# Designing a nanobody against a plant SUI1 homolog

The target is the protein translation factor SUI1 homolog from Mesangiospermae.

Target sequence: MPAAGSPDPFADDDALPPSSSFDPFADDAAAGADDAYVHLRVQQRNGRKTLTTVQGLSAGYNYAKVLRDLKRELCCNGTLVEDKELGNVIQLQGDHRKRVAGFLAKAGLAKTDCIKVHGF

Starting nanobody, numbered sequentially rather than by an antibody scheme: QLQLVESGGGLVQAGGSLRLSCTASGSTFPMGWFRQGPGKEREFVASINEYNGRIYYADSVKGRFTISRDNAKNTLYLQMNSLKSEDTAVYYCAAKTSVTGGRVEEHWGKGTRVTVSS

Predicted structure:
């Protein structure tokens, strides 16, 4: 018999309400994505150091907060770079492609299906 | 650890107004308000995503409630106007955050009671 789960949204069968309720946190990803793909790439800087780049987020997003929260989440340095062709690009020290993809999805900034993780 | 502290609840006459506040002790992702009335399931009220500015309202509160946020204070507000008896509930602040390992966790405040009297 499963124990009644308190308000842990990640509990398995203990989530009592049917998910007929709208989840506004998830829908922000769909509305905010605007059909654009977000591209996660790694660049080799010098020797063994790498950068993760995040490209394709909407120009209207609060990039200062996105960058601040990513740096805190990943415990890494990062900066926002304006590129004439690519628009605003977030650069993060290290290879953080998987964790950035997770962050974008949970923050409602992009749907998982709209996040392209590029390899080397 | 994220902490969410609601305030601003109280007793108010029908047709009146209240403003709820929710202060977060750390970085938050999208935040929202939920409520649970007597004998009812918890229901969505309003949300705001500060990364893209999107705002959503439940149909039952559209035009009467306004959600907003002060990023400098890390505080979420809910302005409630034209209150009705069916708005009587415990109002909860909620936020998503990440935990170690990249998983998502939803955090809830303890709630603030709003009672709308006739």
């Amino acid at each position: 018999m499963p124990a009644a789960g308190s308000p842990d949204p990640f509990a398995d069968d203990d989530a009592l309400p049917p998910s007929s309720s709208f989840d506004p946190f998830a829908d922000d990803a769909a509305a905010g994505a605007d059909d654009a793909y977000v591209h996660l790439r790694v660049q080799q800087r010098n020797g063994r150091k790498t950068l993760t780049t995040v490209q394709g987020l909407s120009a209207g997003y609060n990039y200062a907060k996105v960058l601040r929260d990513l740096k805190r989440e990943l415990c890494c340095n990062g900066t926002l770079v304006e590129d004439k062709e690519l628009g605003n690009v977030i650069q993060l020290q290290g290879d953080h492609r998987k964790r950035v993809a997770g962050f974008l999805a949970k923050a409602g900034l992009a749907k998982t299906d709209c996040i392209k993780v590029h390899g080397f | 650890q994220l902490q969410l502290v609601e305030s601003g609840g109280g007793l108010v006459q029908a047709g009146g107004s209240l403003r709820l506040s929710c202060t977060a002790s750390g970085s938050t992702f999208p935040m929202g308000w939920f409520r649970q009335g007597p004998g009812k399931e918890r229901e969505f009220v309003a949300s705001i995503n500060e990364y893209n500015g999107r705002i959503y309202y439940a149909d039952s509160v559209k035009g009467r409630f306004t959600i907003s946020r002060d990023n400098a204070k890390n505080t979420l507000y809910l302005q409630m106007n034209s209150l009705k008896s069916e708005d009587t509930a415990v109002y909860y602040c909620a936020a998503k955050t990440s935990v170690t390992g990249g998983r998502v966790e939803e955090h809830w405040g303890k709630g603030t009671r709003v009672t709308v009297s006739s």

All structures here are computed, and every effect on binding is a prediction that no experiment has checked.

## 1. What do N49Y and E50W do in the nanobody's CDR2 loop?

Their predicted effect is negative. The replacements trade an amide and a negative charge for bulky aromatic rings. Neither this variant nor the starting design can be placed reliably on the target, so contacts offer no explanation. The starting design remains the incumbent, the best so far and the basis for the next trial.

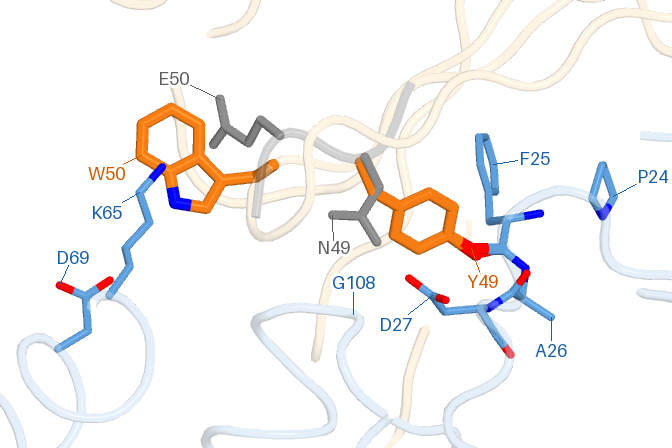
N49Y and E50W near target F25, K65 and D69, with the old binder laid onto the new pose, old side chains in gray, new ones in orange and target residues in blue. The close-ups each come from a single predicted structure, whose polar contacts are dashed; the text goes by what most predictions agree on, which may be fewer bonds.

## 2. How does the binder fare with T28Y and K96I?

It is expected to be a weaker binder. CDR1 gains a ring and the base of CDR3 loses a positive charge, but the binding geometry stays uncertain, and neither replacement can be blamed alone. Both are dropped.

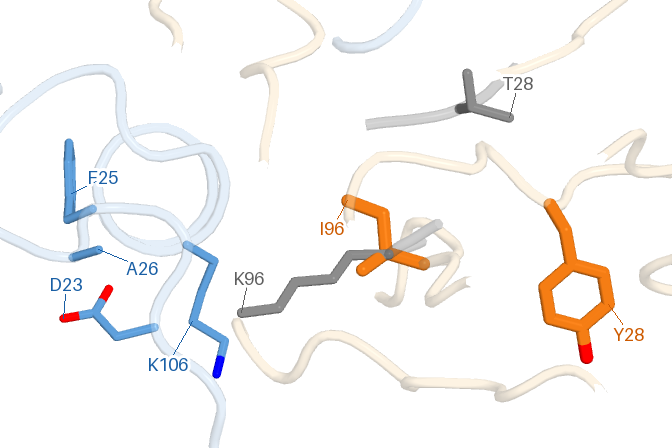
T28Y and K96I with target D23, F25, A26 and K106.

## 3. What follows from N52Y?

This replacement is expected to reduce affinity. Tyrosine is much larger than the asparagine it replaces in CDR2, though without a dependable pose, crowding is only a guess. The incumbent stands.

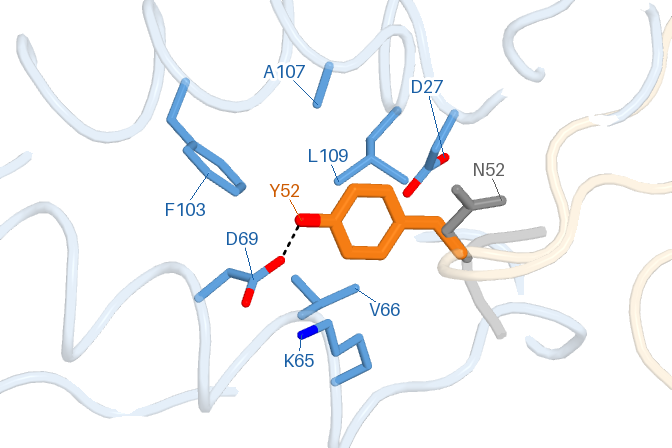
N52Y near target K65, V66, D69 and F103, with the old binder laid onto the new pose.

## 4. What happens with N52T and T100G?

The predicted effect is positive, and the pair is carried forward. The nanobody now settles into a credible pose: T52 in CDR2 rests against target Y61, and the backbone of G100 in CDR3 hydrogen-bonds to target E73. Threonine's methyl group may suit the aromatic ring, while glycine may let the loop bend toward the target helix. The trial does not separate their contributions.

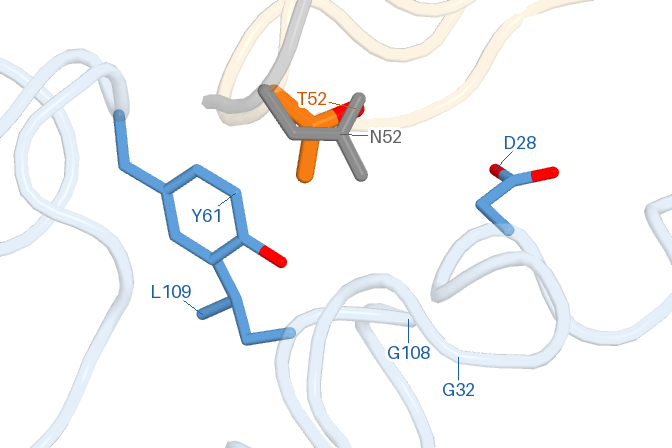
N52T with target D28, G32, Y61, G108 and L109.

## 5. How does Y51E affect the design?

It is expected to reduce affinity sharply. In the incumbent, Y51 of CDR2 nestles among target K65, V66, D69, F103, A107 and L109. It also hydrogen-bonds to target D69 and pairs backbone to backbone with target N62.

With glutamate, no reliable pose remains. A short, charged side chain probably leaves this largely hydrophobic pocket unfilled and repels target D69. Tyrosine stays.

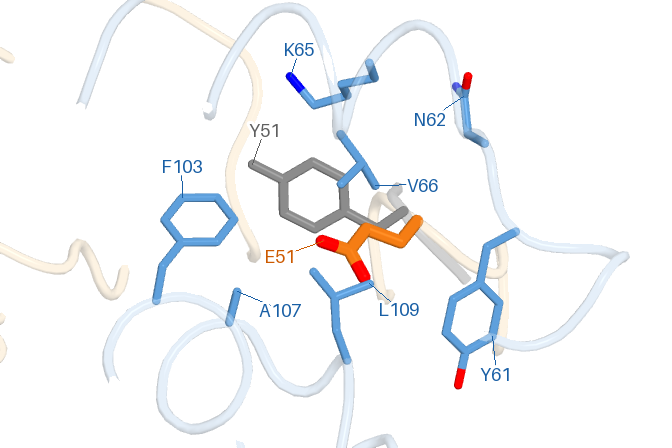
Y51E among target K65, V66, F103, A107 and L109, with the variant laid onto the earlier design's pose.

## 6. What does G101L do in CDR3?

Predicted affinity is about the same, so the incumbent is kept. Glycine's backbone hydrogen bond to target E73 disappears, and leucine only grazes target R99. The pose shifts, giving binder G102 a backbone hydrogen bond to target K106 while binder V90 and R113 leave target F10. These changes may roughly cancel.

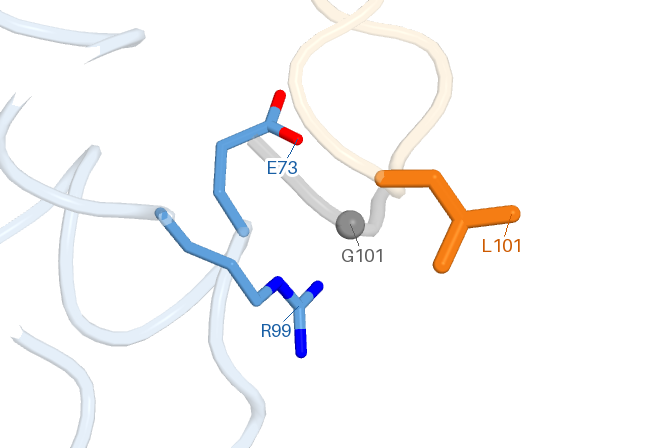
G101L with target E73 and R99.

## 7. What comes of P30E in CDR1?

The variant is expected to be a stronger binder and becomes the incumbent. Glutamate lies against target F25 just as proline does, and binder V104 loses its contact with target K106, so the contacts do not explain the gain. Removing proline's backbone constraint may help the loop.

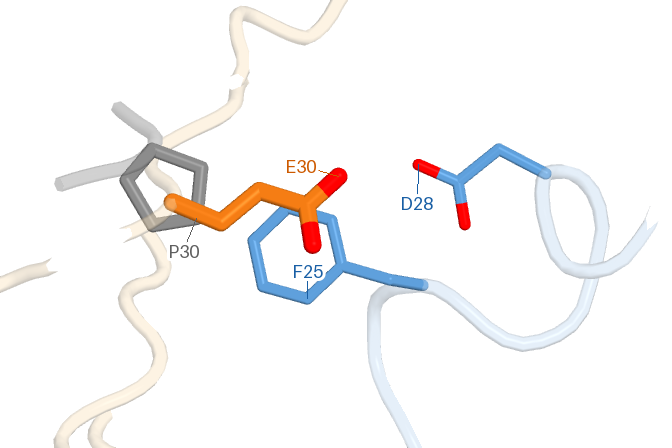
P30E with target F25 and D28.

## 8. How does the design respond to Y51W?

The predicted effect is strongly negative, and tyrosine is retained. Tryptophan touches the same pocket residues and keeps the hydrogen bonds to target N62 and D69. Elsewhere, binder V104 regains target K106, but binder N49 loses its hydrogen bond to the backbone of target A107.

The larger ring may strain the pocket and disturb its surroundings. Touching the same residues need not mean fitting equally well.

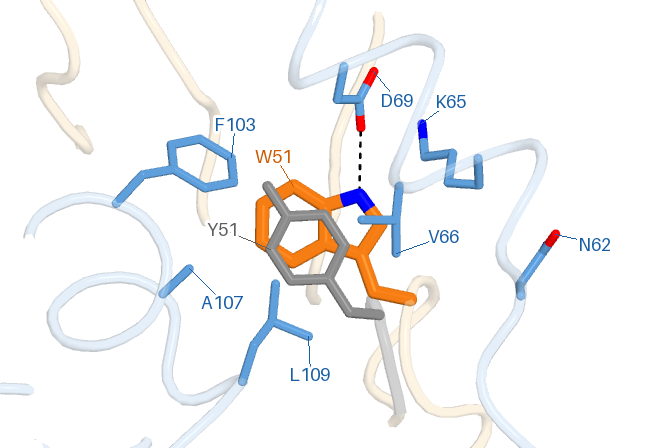
Y51W among target N62, K65, V66, D69, F103, A107 and L109.

## 9. What is the effect of V99Y in CDR3?

It is expected to enhance affinity and joins the incumbent. Both residues hydrogen-bond to target E73 through the backbone, and the new ring finds no partner of its own on the target. However, binder S27 gains a hydrogen bond to target K65, and binder V104 meets target K106. The benefit may therefore be indirect, arising from how the loops sit.

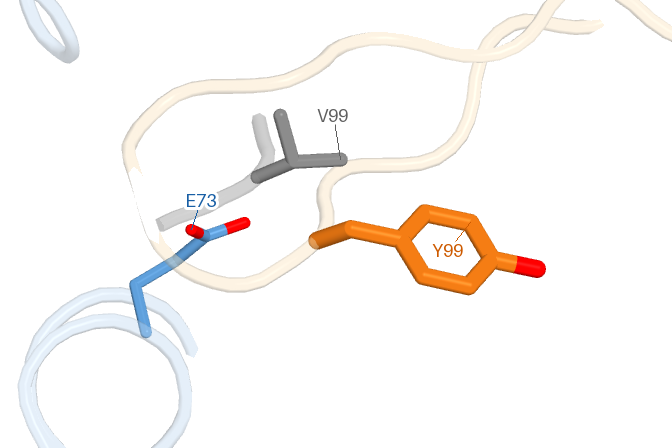
V99Y with target E73.

## 10. Where does G100D leave the design?

The predicted effect is roughly neutral, and glycine stays. Aspartate gives up this CDR3 position's backbone hydrogen bond to target E73 and only brushes that residue, perhaps because both are negatively charged. Binder S27 also loses its bond to target K65. Neither bond appears indispensable here.

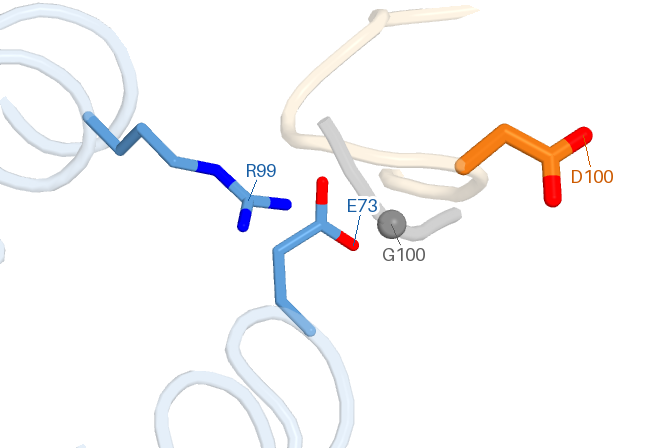
G100D with target E73 and R99.

## 11. What do Y51R and Y99F do together?

The result is expected to be a much weaker binder, and neither replacement is kept. The incumbent anchors Y51 in its pocket and bonds the Y99 backbone to target E73, whereas the variant has no trustworthy placement.

Y99F removes only a hydroxyl, while Y51R swaps a pocket-filling ring for a flexible, charged chain. Given the other trials at position 51, arginine is the likelier cause, though it is not tested alone.

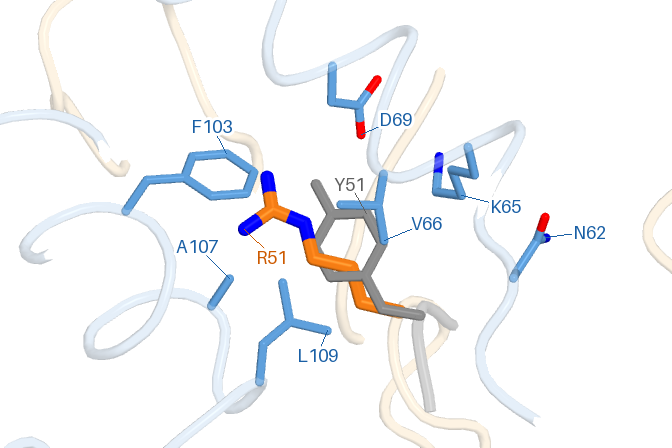
Y51R among target K65, V66, D69, F103 and L109, with the variant laid onto the earlier design's pose.

## 12. How does G101Y compare with the incumbent?

Little change in affinity is expected, so it is not adopted. Glycine at this point only skims target E73 and R99. Tyrosine lies against target R99, and binder E106 gains contact with target D23. As with leucine, a larger side chain reaching toward this arginine seems to bring no net benefit.

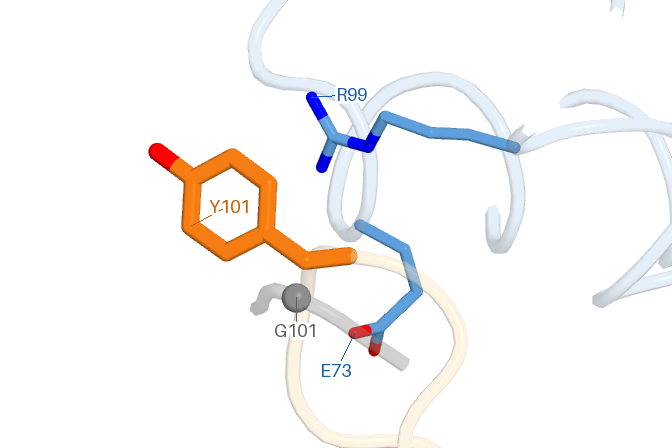
G101Y with target E73 and R99.

## 13. What results from E30G with T52Y?

The pair is expected to reduce affinity greatly and is discarded. In the incumbent, E30 now has no consistent target partner, while T52 rests on target Y61. The variant cannot be positioned with confidence.

Tyrosine may be too bulky at position 52, which would agree with the N52Y trial. Glycine could also loosen CDR1, so the cause remains open.

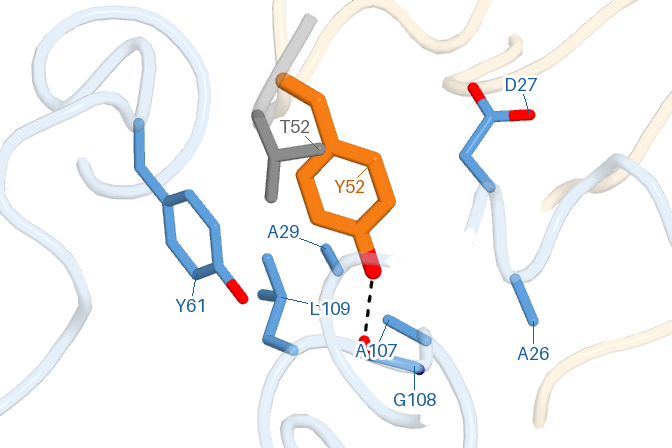
T52Y with target A26, D27, A29, Y61, A107, G108 and L109.

## 14. What does S98F change in CDR3?

Its predicted effect is positive, making this variant the incumbent. Serine touches and hydrogen-bonds to target E73, and its backbone bonds to target R72. Phenylalanine gives up those bonds and fits against target E73, F103, K106 and A107. Binder G101 gains a backbone hydrogen bond to target E73, while binder S27 loses its bond to target K65.

Target F103 and A107 also line the pocket around binder Y51. Burying more of this nonpolar patch plausibly outweighs the lost polar contacts.

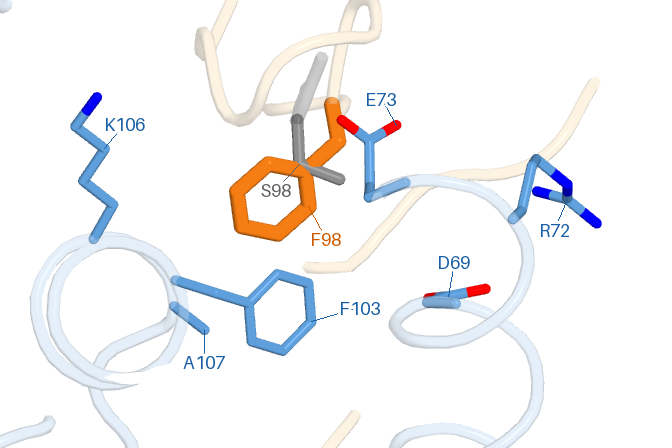
S98F with target D69, R72, E73, F103, K106 and A107.

## 15. How does E106Q play out near the end of CDR3?

Predicted binding is essentially unchanged, and the incumbent holds. Glutamate has no lasting target contact, whereas glutamine hydrogen-bonds to target D23 and lies against it and target P24. Binder W108 also meets target P18. Removing a negative charge near an aspartate makes chemical sense, but bonds at the interface's edge may merely replace bonds to water.

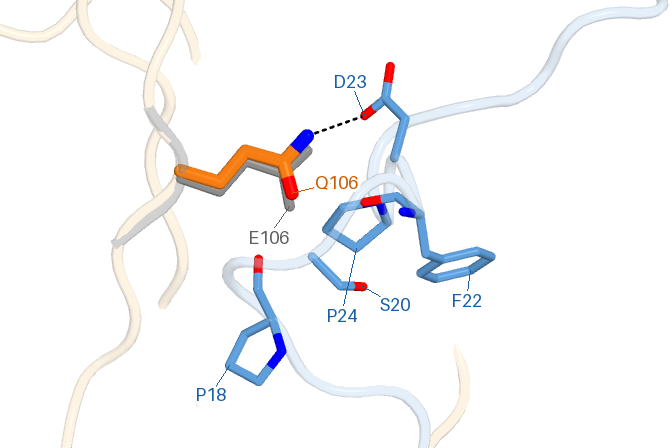
E106Q near target P18, D23 and P24, with the old binder laid onto the new pose.

## 16. What happens when F29M is paired with R103E?

The predicted effect is negative, and both replacements are set aside. In CDR1, methionine keeps phenylalanine's contact with target A107. In CDR3, arginine scarcely reaches target E73 and K106, while glutamate forms a salt bridge with that lysine. Binder S27, P38 and F44 gain contacts with target K65, P9 and D28, respectively.

However, binder G101 and G102 lose their backbone hydrogen bonds to target E73. That loss, or the missing aromatic ring, may outweigh the gains, but the trial cannot say which replacement is responsible.

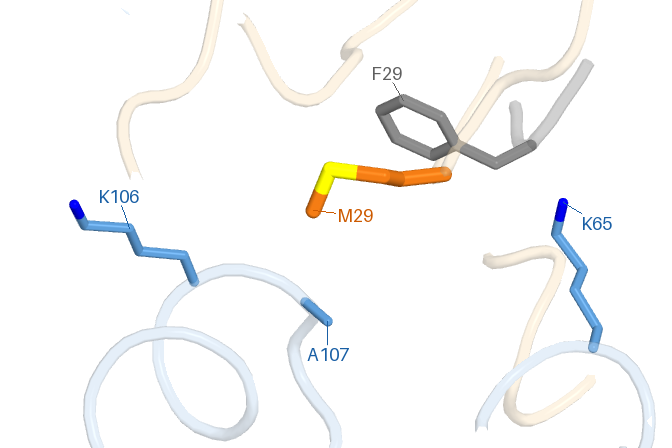
F29M with target K65, K106 and A107.

## What the predictions favor

The best design overall carries P30E, N52T, S98F, V99Y and T100G. It has a confidently modelled interface and is expected to be a much stronger binder than the start.

Final sequence: QLQLVESGGGLVQAGGSLRLSCTASGSTFEMGWFRQGPGKEREFVASINEYTGRIYYADSVKGRFTISRDNAKNTLYLQMNSLKSEDTAVYYCAAKTFYGGGRVEEHWGKGTRVTVSS

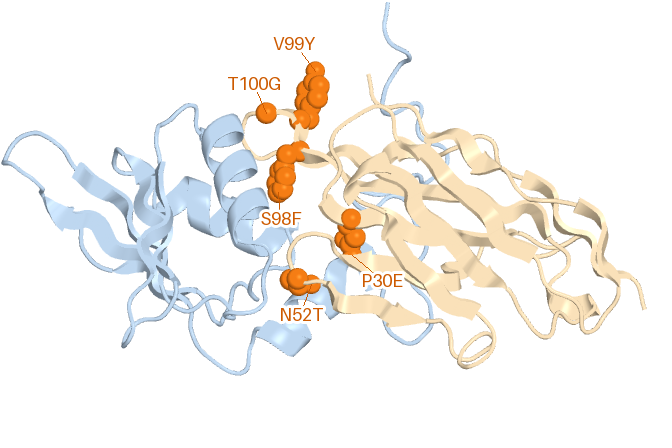
The whole final complex, with the target in pale blue, the binder in pale orange and side chains that differ from the start as orange spheres.

Above all, the predictions favor tyrosine at binder position 51, filling the pocket around target V66, F103, A107 and L109 while bonding to target D69. Phenylalanine at binder position 98 extends that patch. A compact threonine at 52 appears to suit target Y61, although it is only tested alongside T100G.

In CDR3, the favored design uses the backbones of G100, G101 and G102 to engage target E73, though individual replacements at 100 and 101 are tolerated. Binder Y99 and E30 are preferred for less evident reasons, the latter despite lying near the like charge of target D28.

Around this core, binder E30, F34, S47, A94 and K96 surround target F25. Binder E50 forms a salt bridge with target K65, and binder N49 bonds to the backbone of target A107, which suggests keeping an acid and an amide there.

The predictions argue against a charge or a larger ring at binder position 51, tyrosine at 52, and paired aromatics at 49 and 50. They also disfavor T28Y with K96I, and F29M with R103E. Extra contacts from positions 101 and 106 count for little, while well-fitted rings on the target's hydrophobic patch appear to matter most.